# Nanobody variants against a plasmid stabilization system protein

The target is a plasmid stabilization system protein from Planctomycetota.

Target sequence: MAEVVYAPEADDDLESIVGYIARDKPTAAREWLLKLRETCETIATQSGVGEERKGFGIPGCSSFSVGQYVVFFRPIEGGIEVSRVIHGSRDM

Starting nanobody binder: EVQLLESGGGEVQPGGSLRLSCAASGFTFSDAMMSWYRQAPGKQREWVSVIYRKGRTEYAESVKGRFTISRDNAKNTLYLQMSSLRAEDTAVYYCAKLVLEGVIFDIYWGQGTLVTVKP

This is the structural model for those sequences.
């Protein structure tokens, strides 16, 4: 099975996003995370998914959107590593 | 088992102050994202403040400058210092643990403590 690993910076991103969503709708935060997990697991089984992003200082970084957020990741042995999760309207 | 027990509520005059406490057990308190919510009669529960694992804090606009969230990791206790209280602050205040384990999110709620600001 392909693995999804979250870098420390991505864990911090997730905490902030979840905290923000849960202000109004805690169930929406749960639903967003489920969607993120499912998407990352799908990407981990497929090479070449996503868009290459060279401006973020992470070699081989690609990205994919989940709702209004962009997930940045790179391939690793056995799967992917999620490096950042950023709101799509922010400067990348 | 996660347990959250709020205390410190009561009646105060407008402009007064109260400090709410939330005694926590059943988890590693220093690793938790903790929050306060409140529910006024006839209204939906609304967010008041959050303190993140690394100590950053955020507040609802309606309480900024008047409320301060803090935590004492040695005592496993979350606090909400409330000052300049107004009638619209009357509500049941709930301590909440926001659990993020990997990509699983849950909320554990305390029983609440009533704050009444007299007219």
């Amino acid at each position: 099975m392909a693995e999804v690993v979250y870098a420390p910076e991505a864990d911090d991103d997730l905490e902030s996003i979840v905290g923000y969503i849960a202000r109004d709708k805690p169930t929406a935060a749960r639903e967003w995370l489920l969607k993120l997990r499912e998407t990352c697991e799908t990407i981990a089984t497929q090479s070449g998914v996503g868009e290459e992003r060279k401006g973020f200082g992470i070699p081989g970084c690609s990205s994919f959107s989940v709702g209004q957020y962009v997930v940045f990741f790179r391939p690793i042995e056995g799967g992917i590593e999620v490096s950042r999760v950023i709101h799509g309207s922010r400067d990348m | 088992e996660v347990q959250l027990l709020e205390s410190g509520g009561g009646e105060v005059q407008p402009g007064g102050s109260l400090r709410l406490s939330c005694a926590a057990s059943g988890f590693t308190f220093s690793d938790a994202m903790m929050s306060w919510y409140r529910q006024a009669p006839g209204k939906q529960r609304e967010w008041v403040s959050v303190i993140y694992r690394k100590g950053r804090t955020e507040y609802a606009e309606s309480v900024k400058g008047r409320f301060t969230i803090s935590r004492d990791n040695a005592k496993n206790t979350l606090y909400l210092q409330m000052s300049s209280l107004r009638a619209e602050d009357t509500a049941v205040y709930y301590c909440a643990k926001l659990v993020l384990e990997g990509v699983i999110f849950d909320i554990y709620w305390g029983q609440g403590t009533l704050v009444t600001v007299k007219p």

Every structure described here, and every gain, loss or lack of effect, is computed rather than measured.

1. What happens when the starting binder is mutated from tyrosine 52 to arginine, in the CDR2 loop? The mutation is predicted to be harmful. Tyr52 rests against the target's Glu15, whereas the arginine variant cannot be placed on the target with confidence. A flexible, charged chain may be a poor substitute for an aromatic ring here, even beside an acidic residue. The starting design remains the running best.

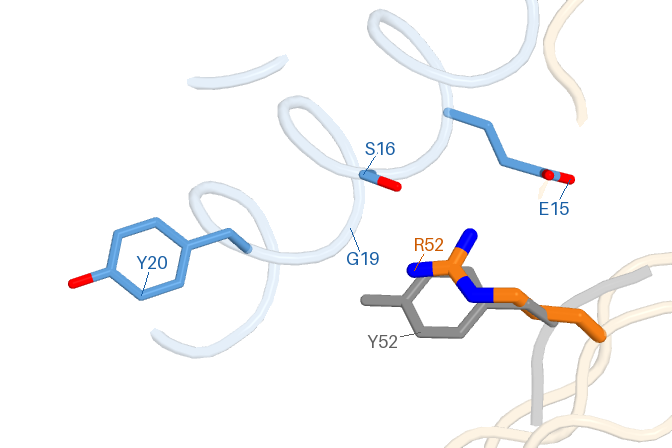
Binder tyrosine 52 to arginine near target Glu15, Ser16, Gly19 and Tyr20, with the old side chain gray, the new one orange and target residues blue. Each close-up shows one of several predicted models, with close polar atoms joined by dashes; the description keeps to bonds found in a majority of the models.

2. How does the binder fare with methionine 33 to serine, in CDR1? The calculation disfavors it, and it is dropped. Met33 lies against the target's Glu15, but with serine no reliable complex emerges, so there are no new contacts to compare. One possible reading is that this position needs a nonpolar surface to meet the carbon portion of the glutamate.

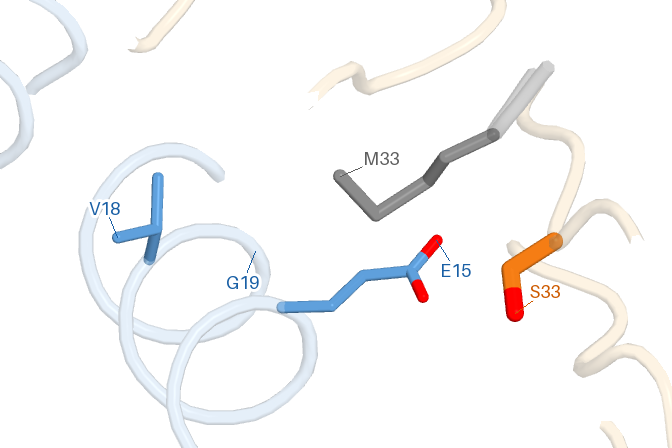
Binder methionine 33 to serine, beside target Glu15, Val18 and Gly19.

3. What does tyrosine 52 to glutamine do in the binder's CDR2? It is predicted to be damaging, so Tyr52 stays. The variant has no dependable placement on the target. Since neutral glutamine and charged arginine both fall short, the likelier problem is what they both remove: the ring lying against target Glu15.

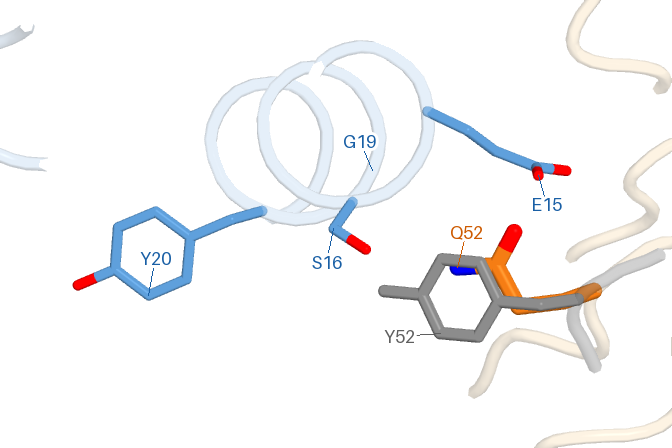
Binder tyrosine 52 to glutamine, beside target Glu15, Ser16, Gly19 and Tyr20.

4. What follows from pairing lysine 54 to alanine with glutamate 58 to aspartate, both in the binder's CDR2? The pair is predicted to be tolerated, with no real gain, and is not kept. Ala54 gives up the lysine's salt bridge to target Asp12, while either acid at position 58 only grazes target Arg23. The bridge may be worth little, as is common for charge pairs exposed to water.

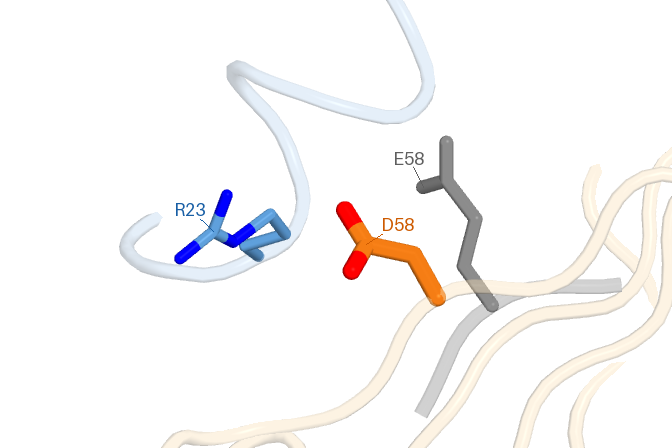
Binder glutamate 58 to aspartate, beside target Arg23.

5. How does the binder respond to methionine 33 to alanine in CDR1 together with glycine 102 to aspartate in CDR3? This step is favored by the calculation, and both mutations enter the running best. Ala33 still meets target Glu15. Where Gly102 only brushed target Leu14, Asp102 makes a backbone hydrogen bond with target Arg37. Binder Ile104 also settles against that arginine, although binder Phe105 loses contact with target Leu33. The closer engagement of Arg37 could explain the gain, but this step alone cannot separate the two mutations.

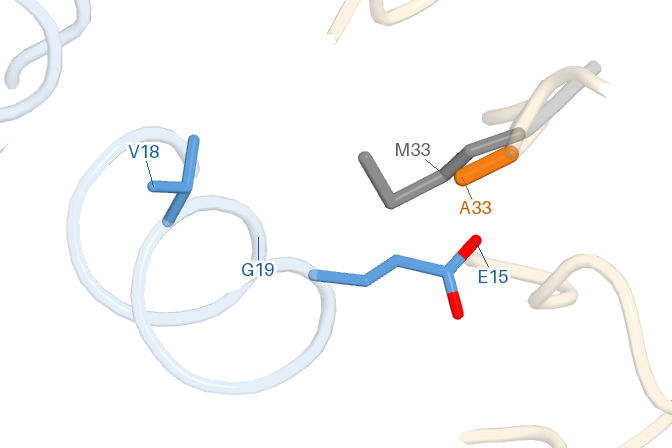
Binder methionine 33 to alanine, beside target Glu15, Val18 and Gly19.

6. What is the effect of valine 103 to tryptophan in the binder's CDR3? It is predicted to be harmful and is set aside. Tryptophan keeps the valine's contacts with target Tyr6, Leu33 and Arg37 and also reaches Leu36. Binder Phe105 gains a backbone hydrogen bond with target Arg30, but binder Ile104 comes away from target Arg37. The large ring may crowd the loop, so reaching more of the target need not mean a better fit.

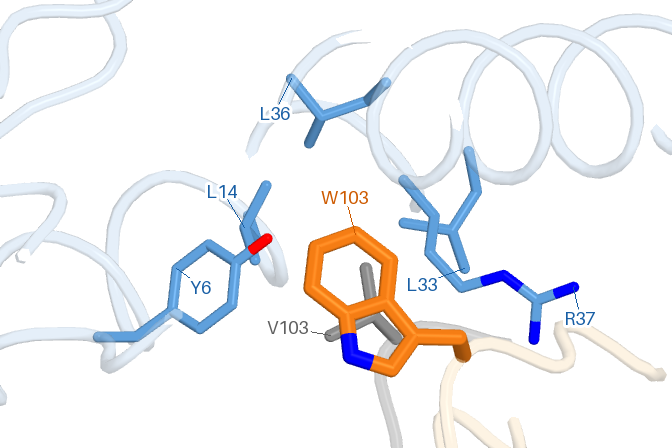
Binder valine 103 to tryptophan, among target Tyr6, Leu14, Leu33, Leu36 and Arg37.

7. And what of valine 103 to leucine, at the same binder position? This mutation is predicted to be harmless but brings no advantage, so Val103 stays. Leucine touches the same target residues, Tyr6, Leu33 and Arg37. As with tryptophan, binder Phe105 gains its hydrogen bond and binder Ile104 loses its packing. That shared exchange is therefore unlikely to explain the tryptophan's penalty, which leaves bulk as the more plausible cause.

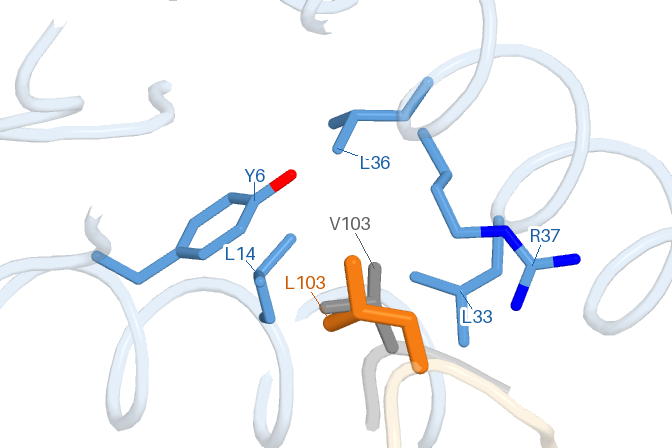
Binder valine 103 to leucine, among target Tyr6, Leu14, Leu33, Leu36 and Arg37.

8. What comes of leucine 100 to isoleucine in the binder's CDR3? It is predicted to be highly advantageous and joins the running best. Leu100 contacts target Leu14, Glu15 and Leu33; Ile100 keeps both leucines and trades Glu15 for Val18. Binder Phe105 also gains the backbone hydrogen bond with target Arg30. The two side chains are the same size, but isoleucine branches closer to the backbone, a shape that appears to suit this hydrophobic patch on the target's helices.

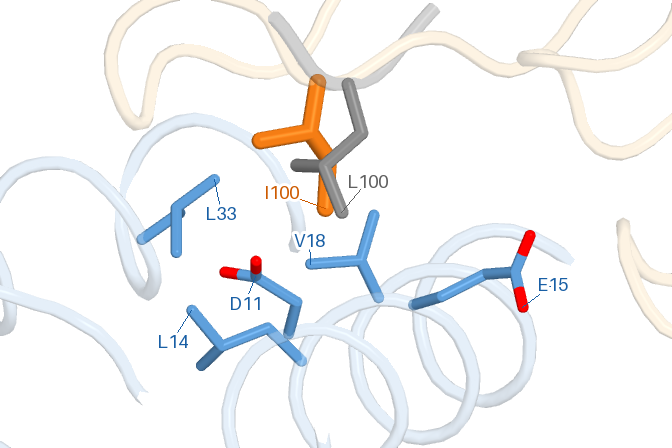
Binder leucine 100 to isoleucine, among target Asp11, Leu14, Glu15, Val18 and Leu33.

9. Where does the binder stand after arginine 56 to tyrosine in CDR2 and aspartate 102 to glutamine in CDR3? The calculation strongly disfavors the pair, and neither is kept. Tyr56 loses the arginine's hydrogen bond to target Ser16 and finds no lasting partner. Gln102 only skims target Arg37, without the earlier backbone hydrogen bond, and binder Arg53 loses its backbone hydrogen bond with target Glu15. Polar links in both loops suffer, so the cost cannot be assigned to either mutation.

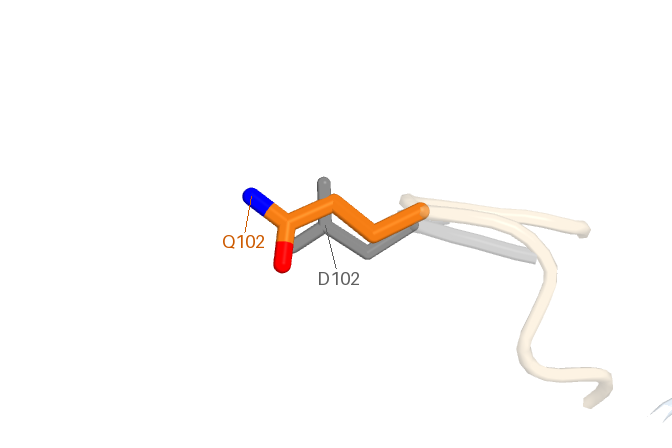
Binder aspartate 102 to glutamine, with no target residue near enough to be drawn.

10. How does isoleucine 104 to phenylalanine, in CDR3, affect the binder? It is predicted to be very damaging, and Ile104 is retained. In the running best, isoleucine lightly touches target Arg30, Leu33, Leu34 and Arg37. Phenylalanine brushes only Leu33 and Arg37, while binder Ile100 picks up target Glu15. These modest shifts do not account for so large a loss, though the rigid ring might disturb the shape of the loop.

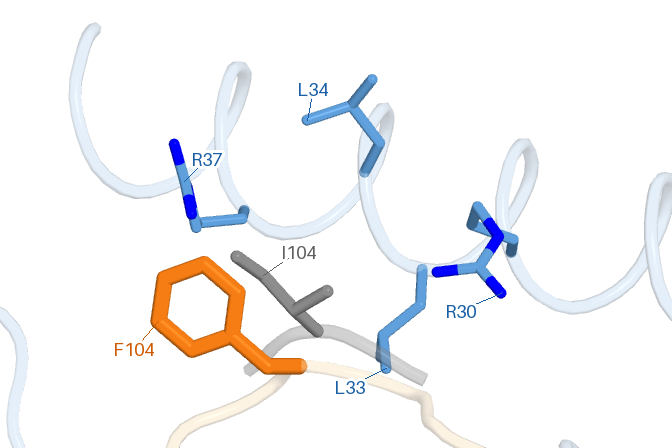
Binder isoleucine 104 to phenylalanine, beside target Arg30, Leu33, Leu34 and Arg37.

11. What happens with leucine 98 to serine in the binder's CDR3? The mutation is heavily disfavored by the calculation and is discarded. Leu98 hardly reaches target Gly19, and serine has no stable contact. The losses appear elsewhere: binder Ala33, Tyr52 and Lys54 no longer press against target Glu15, Ser16 and Asp12, respectively. This suggests that the leucine supports the neighboring loops in a way that a small polar residue cannot.

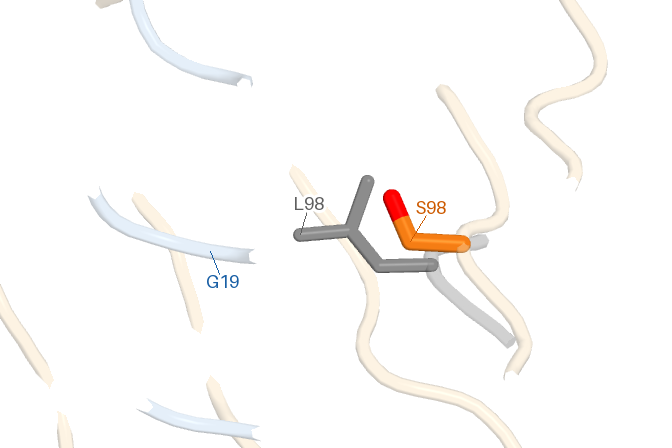
Binder leucine 98 to serine, beside target Gly19.

12. What does alanine 33 to methionine do, restoring the binder's original CDR1 residue? It is predicted to be neutral, and the running best keeps Ala33. Methionine holds the contact with target Glu15 and adds Gly19, while binder Lys54 loses its packing against target Asp12. With alanine and methionine about equal here, the gain in step 5 more probably came from glycine 102 to aspartate.

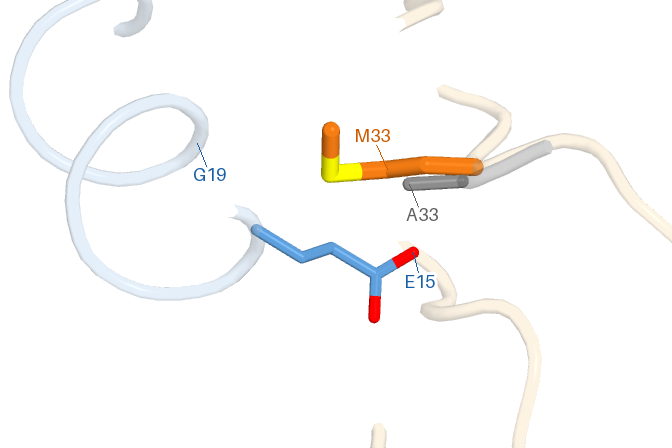
Binder alanine 33 to methionine, beside target Glu15 and Gly19.

13. How does the binder fare with glutamate 58 to lysine in CDR2 plus isoleucine 107 to aspartate in CDR3? The combination is predicted to be severely harmful and is left behind. In the running best, Glu58 forms a salt bridge with target Arg23, and Ile107 just reaches target Pro26. The variant yields no trustworthy complex. Lysine might repel the arginine, and aspartate might sit poorly by the nonpolar proline, but their effects cannot be separated.

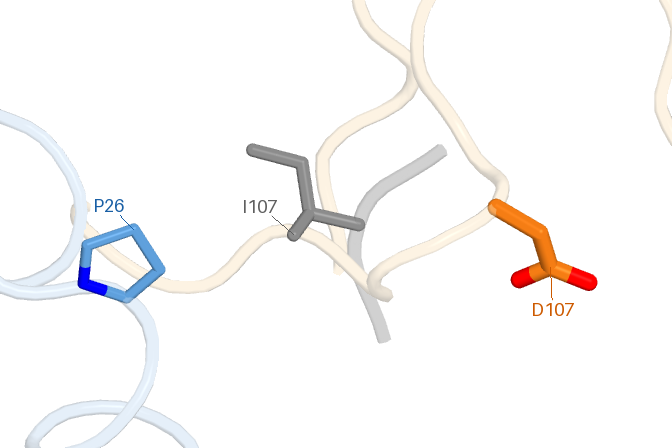
Binder isoleucine 107 to aspartate near target Pro26, with the variant laid onto the earlier design's pose.

14. What results from aspartate 102 to asparagine alongside phenylalanine 105 to tyrosine, both in the binder's CDR3? The calculation disfavors this step by a wide margin, leaving the running best unchanged. Asn102 loses the backbone hydrogen bond with target Arg37. Tyr105 retains target Val18, Ala29 and Arg30 but lets go of Ala22 and Pro26. Binder Glu58 also loses its salt bridge to target Arg23, while binder Ile100 gains target Glu15. The added hydroxyl may suit the ring's largely nonpolar surroundings poorly, although either mutation could contribute.

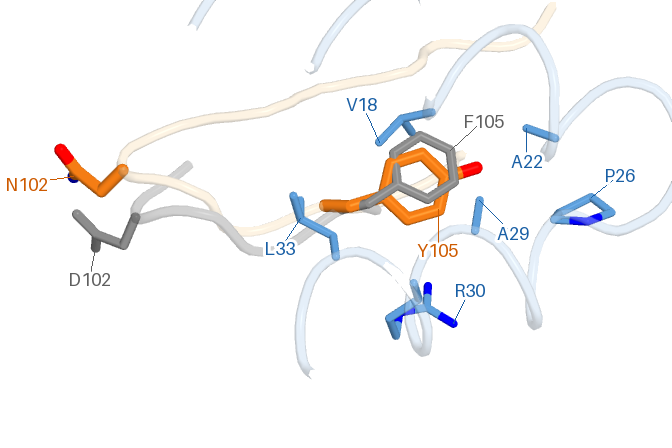
Binder phenylalanine 105 to tyrosine and aspartate 102 to asparagine, with target Val18, Ala22, Pro26, Ala29, Arg30 and Leu33.

15. What if the binder takes glutamate 58 to tyrosine in CDR2 and isoleucine 104 to leucine in CDR3? Together they are predicted to be highly damaging, and neither is carried forward. The variant's position on the target is too uncertain to read contacts from. Tyrosine lacks the charge for a salt bridge to target Arg23, and leucine reshapes a side chain that lightly touches the target helix from Arg30 to Arg37. Either or both could be responsible.

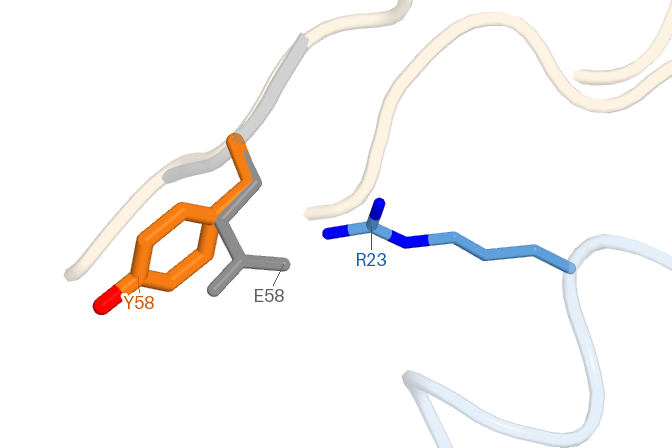
Binder glutamate 58 to tyrosine near target Arg23, with the variant laid onto the earlier design's pose.

16. What is the effect of valine 99 to alanine in the binder's CDR3? It is predicted to be helpful and becomes part of the running best. Neither residue has a persistent contact with the target, so the contacts offer no explanation. A smaller side chain may let the loop settle more easily beside binder Ile100, but that is conjecture.

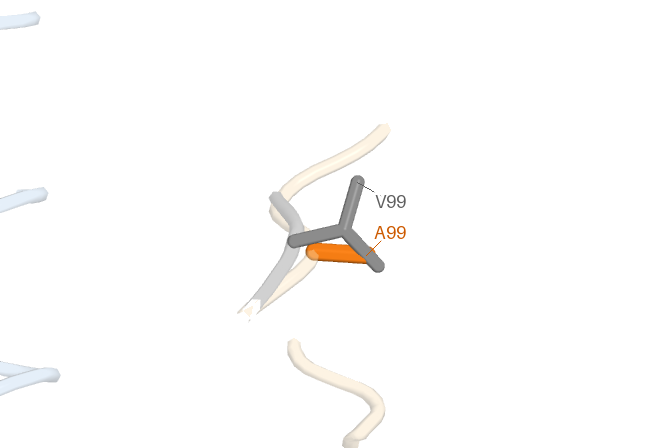
Binder valine 99 to alanine, with no target residue near enough to be drawn.

17. What does aspartate 102 to asparagine do on its own in the binder's CDR3? It is predicted to be tolerated, without benefit, so Asp102 stays. Asparagine preserves the backbone hydrogen bond with target Arg37, and binder Ile107 comes to rest on target Pro26. A negative charge thus seems unnecessary at position 102. This also points to Tyr105 as the likelier source of the loss in step 14, although the binder then still had Val99.

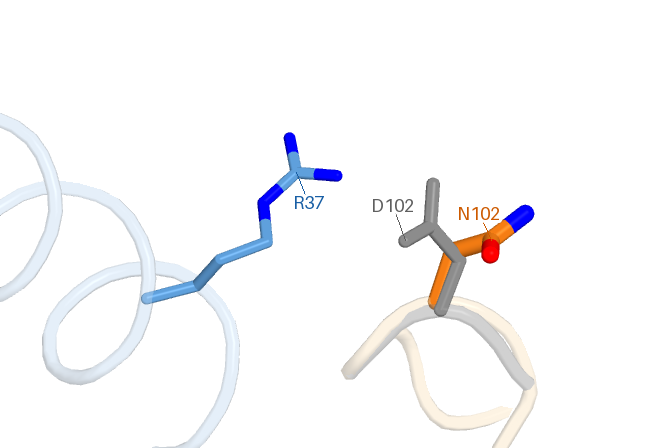
Binder aspartate 102 to asparagine, beside target Arg37.

The best design overall comes from step 16, and the calculation strongly favors it over the start, with a confidently predicted interface. It carries methionine 33 to alanine, valine 99 to alanine, leucine 100 to isoleucine and glycine 102 to aspartate.

Final sequence: EVQLLESGGGEVQPGGSLRLSCAASGFTFSDAAMSWYRQAPGKQREWVSVIYRKGRTEYAESVKGRFTISRDNAKNTLYLQMSSLRAEDTAVYYCAKLAIEDVIFDIYWGQGTLVTVKP

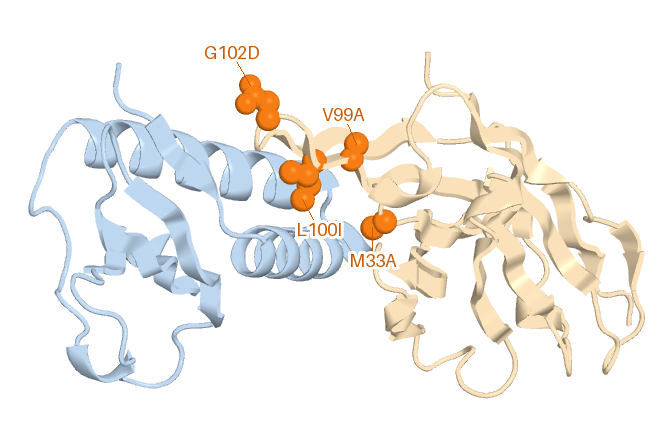
The whole final complex, with the target pale blue, the binder pale orange and the side chains that differ from the start as orange spheres.

Against this target, the predictions favor a CDR3 that lays well-fitted hydrophobic side chains on the helices. In the binder, that means isoleucine at 100 against target Leu14, Val18 and Leu33; valine or leucine at 103 against target Tyr6, Leu33 and Arg37; and probably phenylalanine at 105 among target Val18, Ala22, Pro26, Ala29 and Arg30. Aspartate or asparagine at binder position 102 allows a backbone hydrogen bond with target Arg37. Binder Leu98, Ala99 and Ile104 are preferred over the alternatives tried, despite limited or no direct contact.

On the target's more polar surface, the predictions favor binder Tyr52 against Glu15 and Ser16, with nonpolar alanine or methionine at binder position 33. Binder Arg56 and an acid at 58 are sensible to keep, though they are changed only alongside other mutations, while Lys54 appears dispensable. The modelled interface also pairs binder Arg53 with target Asp12 and Glu15, binder Asp106 with target Arg30, and the binder's framework Tyr37 and Trp47 with target Ala22 and Arg23, none of them tested by mutation.

The predictions argue against serine at binder positions 33 and 98, arginine or glutamine at 52, tryptophan at 103 and phenylalanine at 104. With less certainty, they also argue against tyrosine at 105 and against removing the negative charge that faces target Arg23.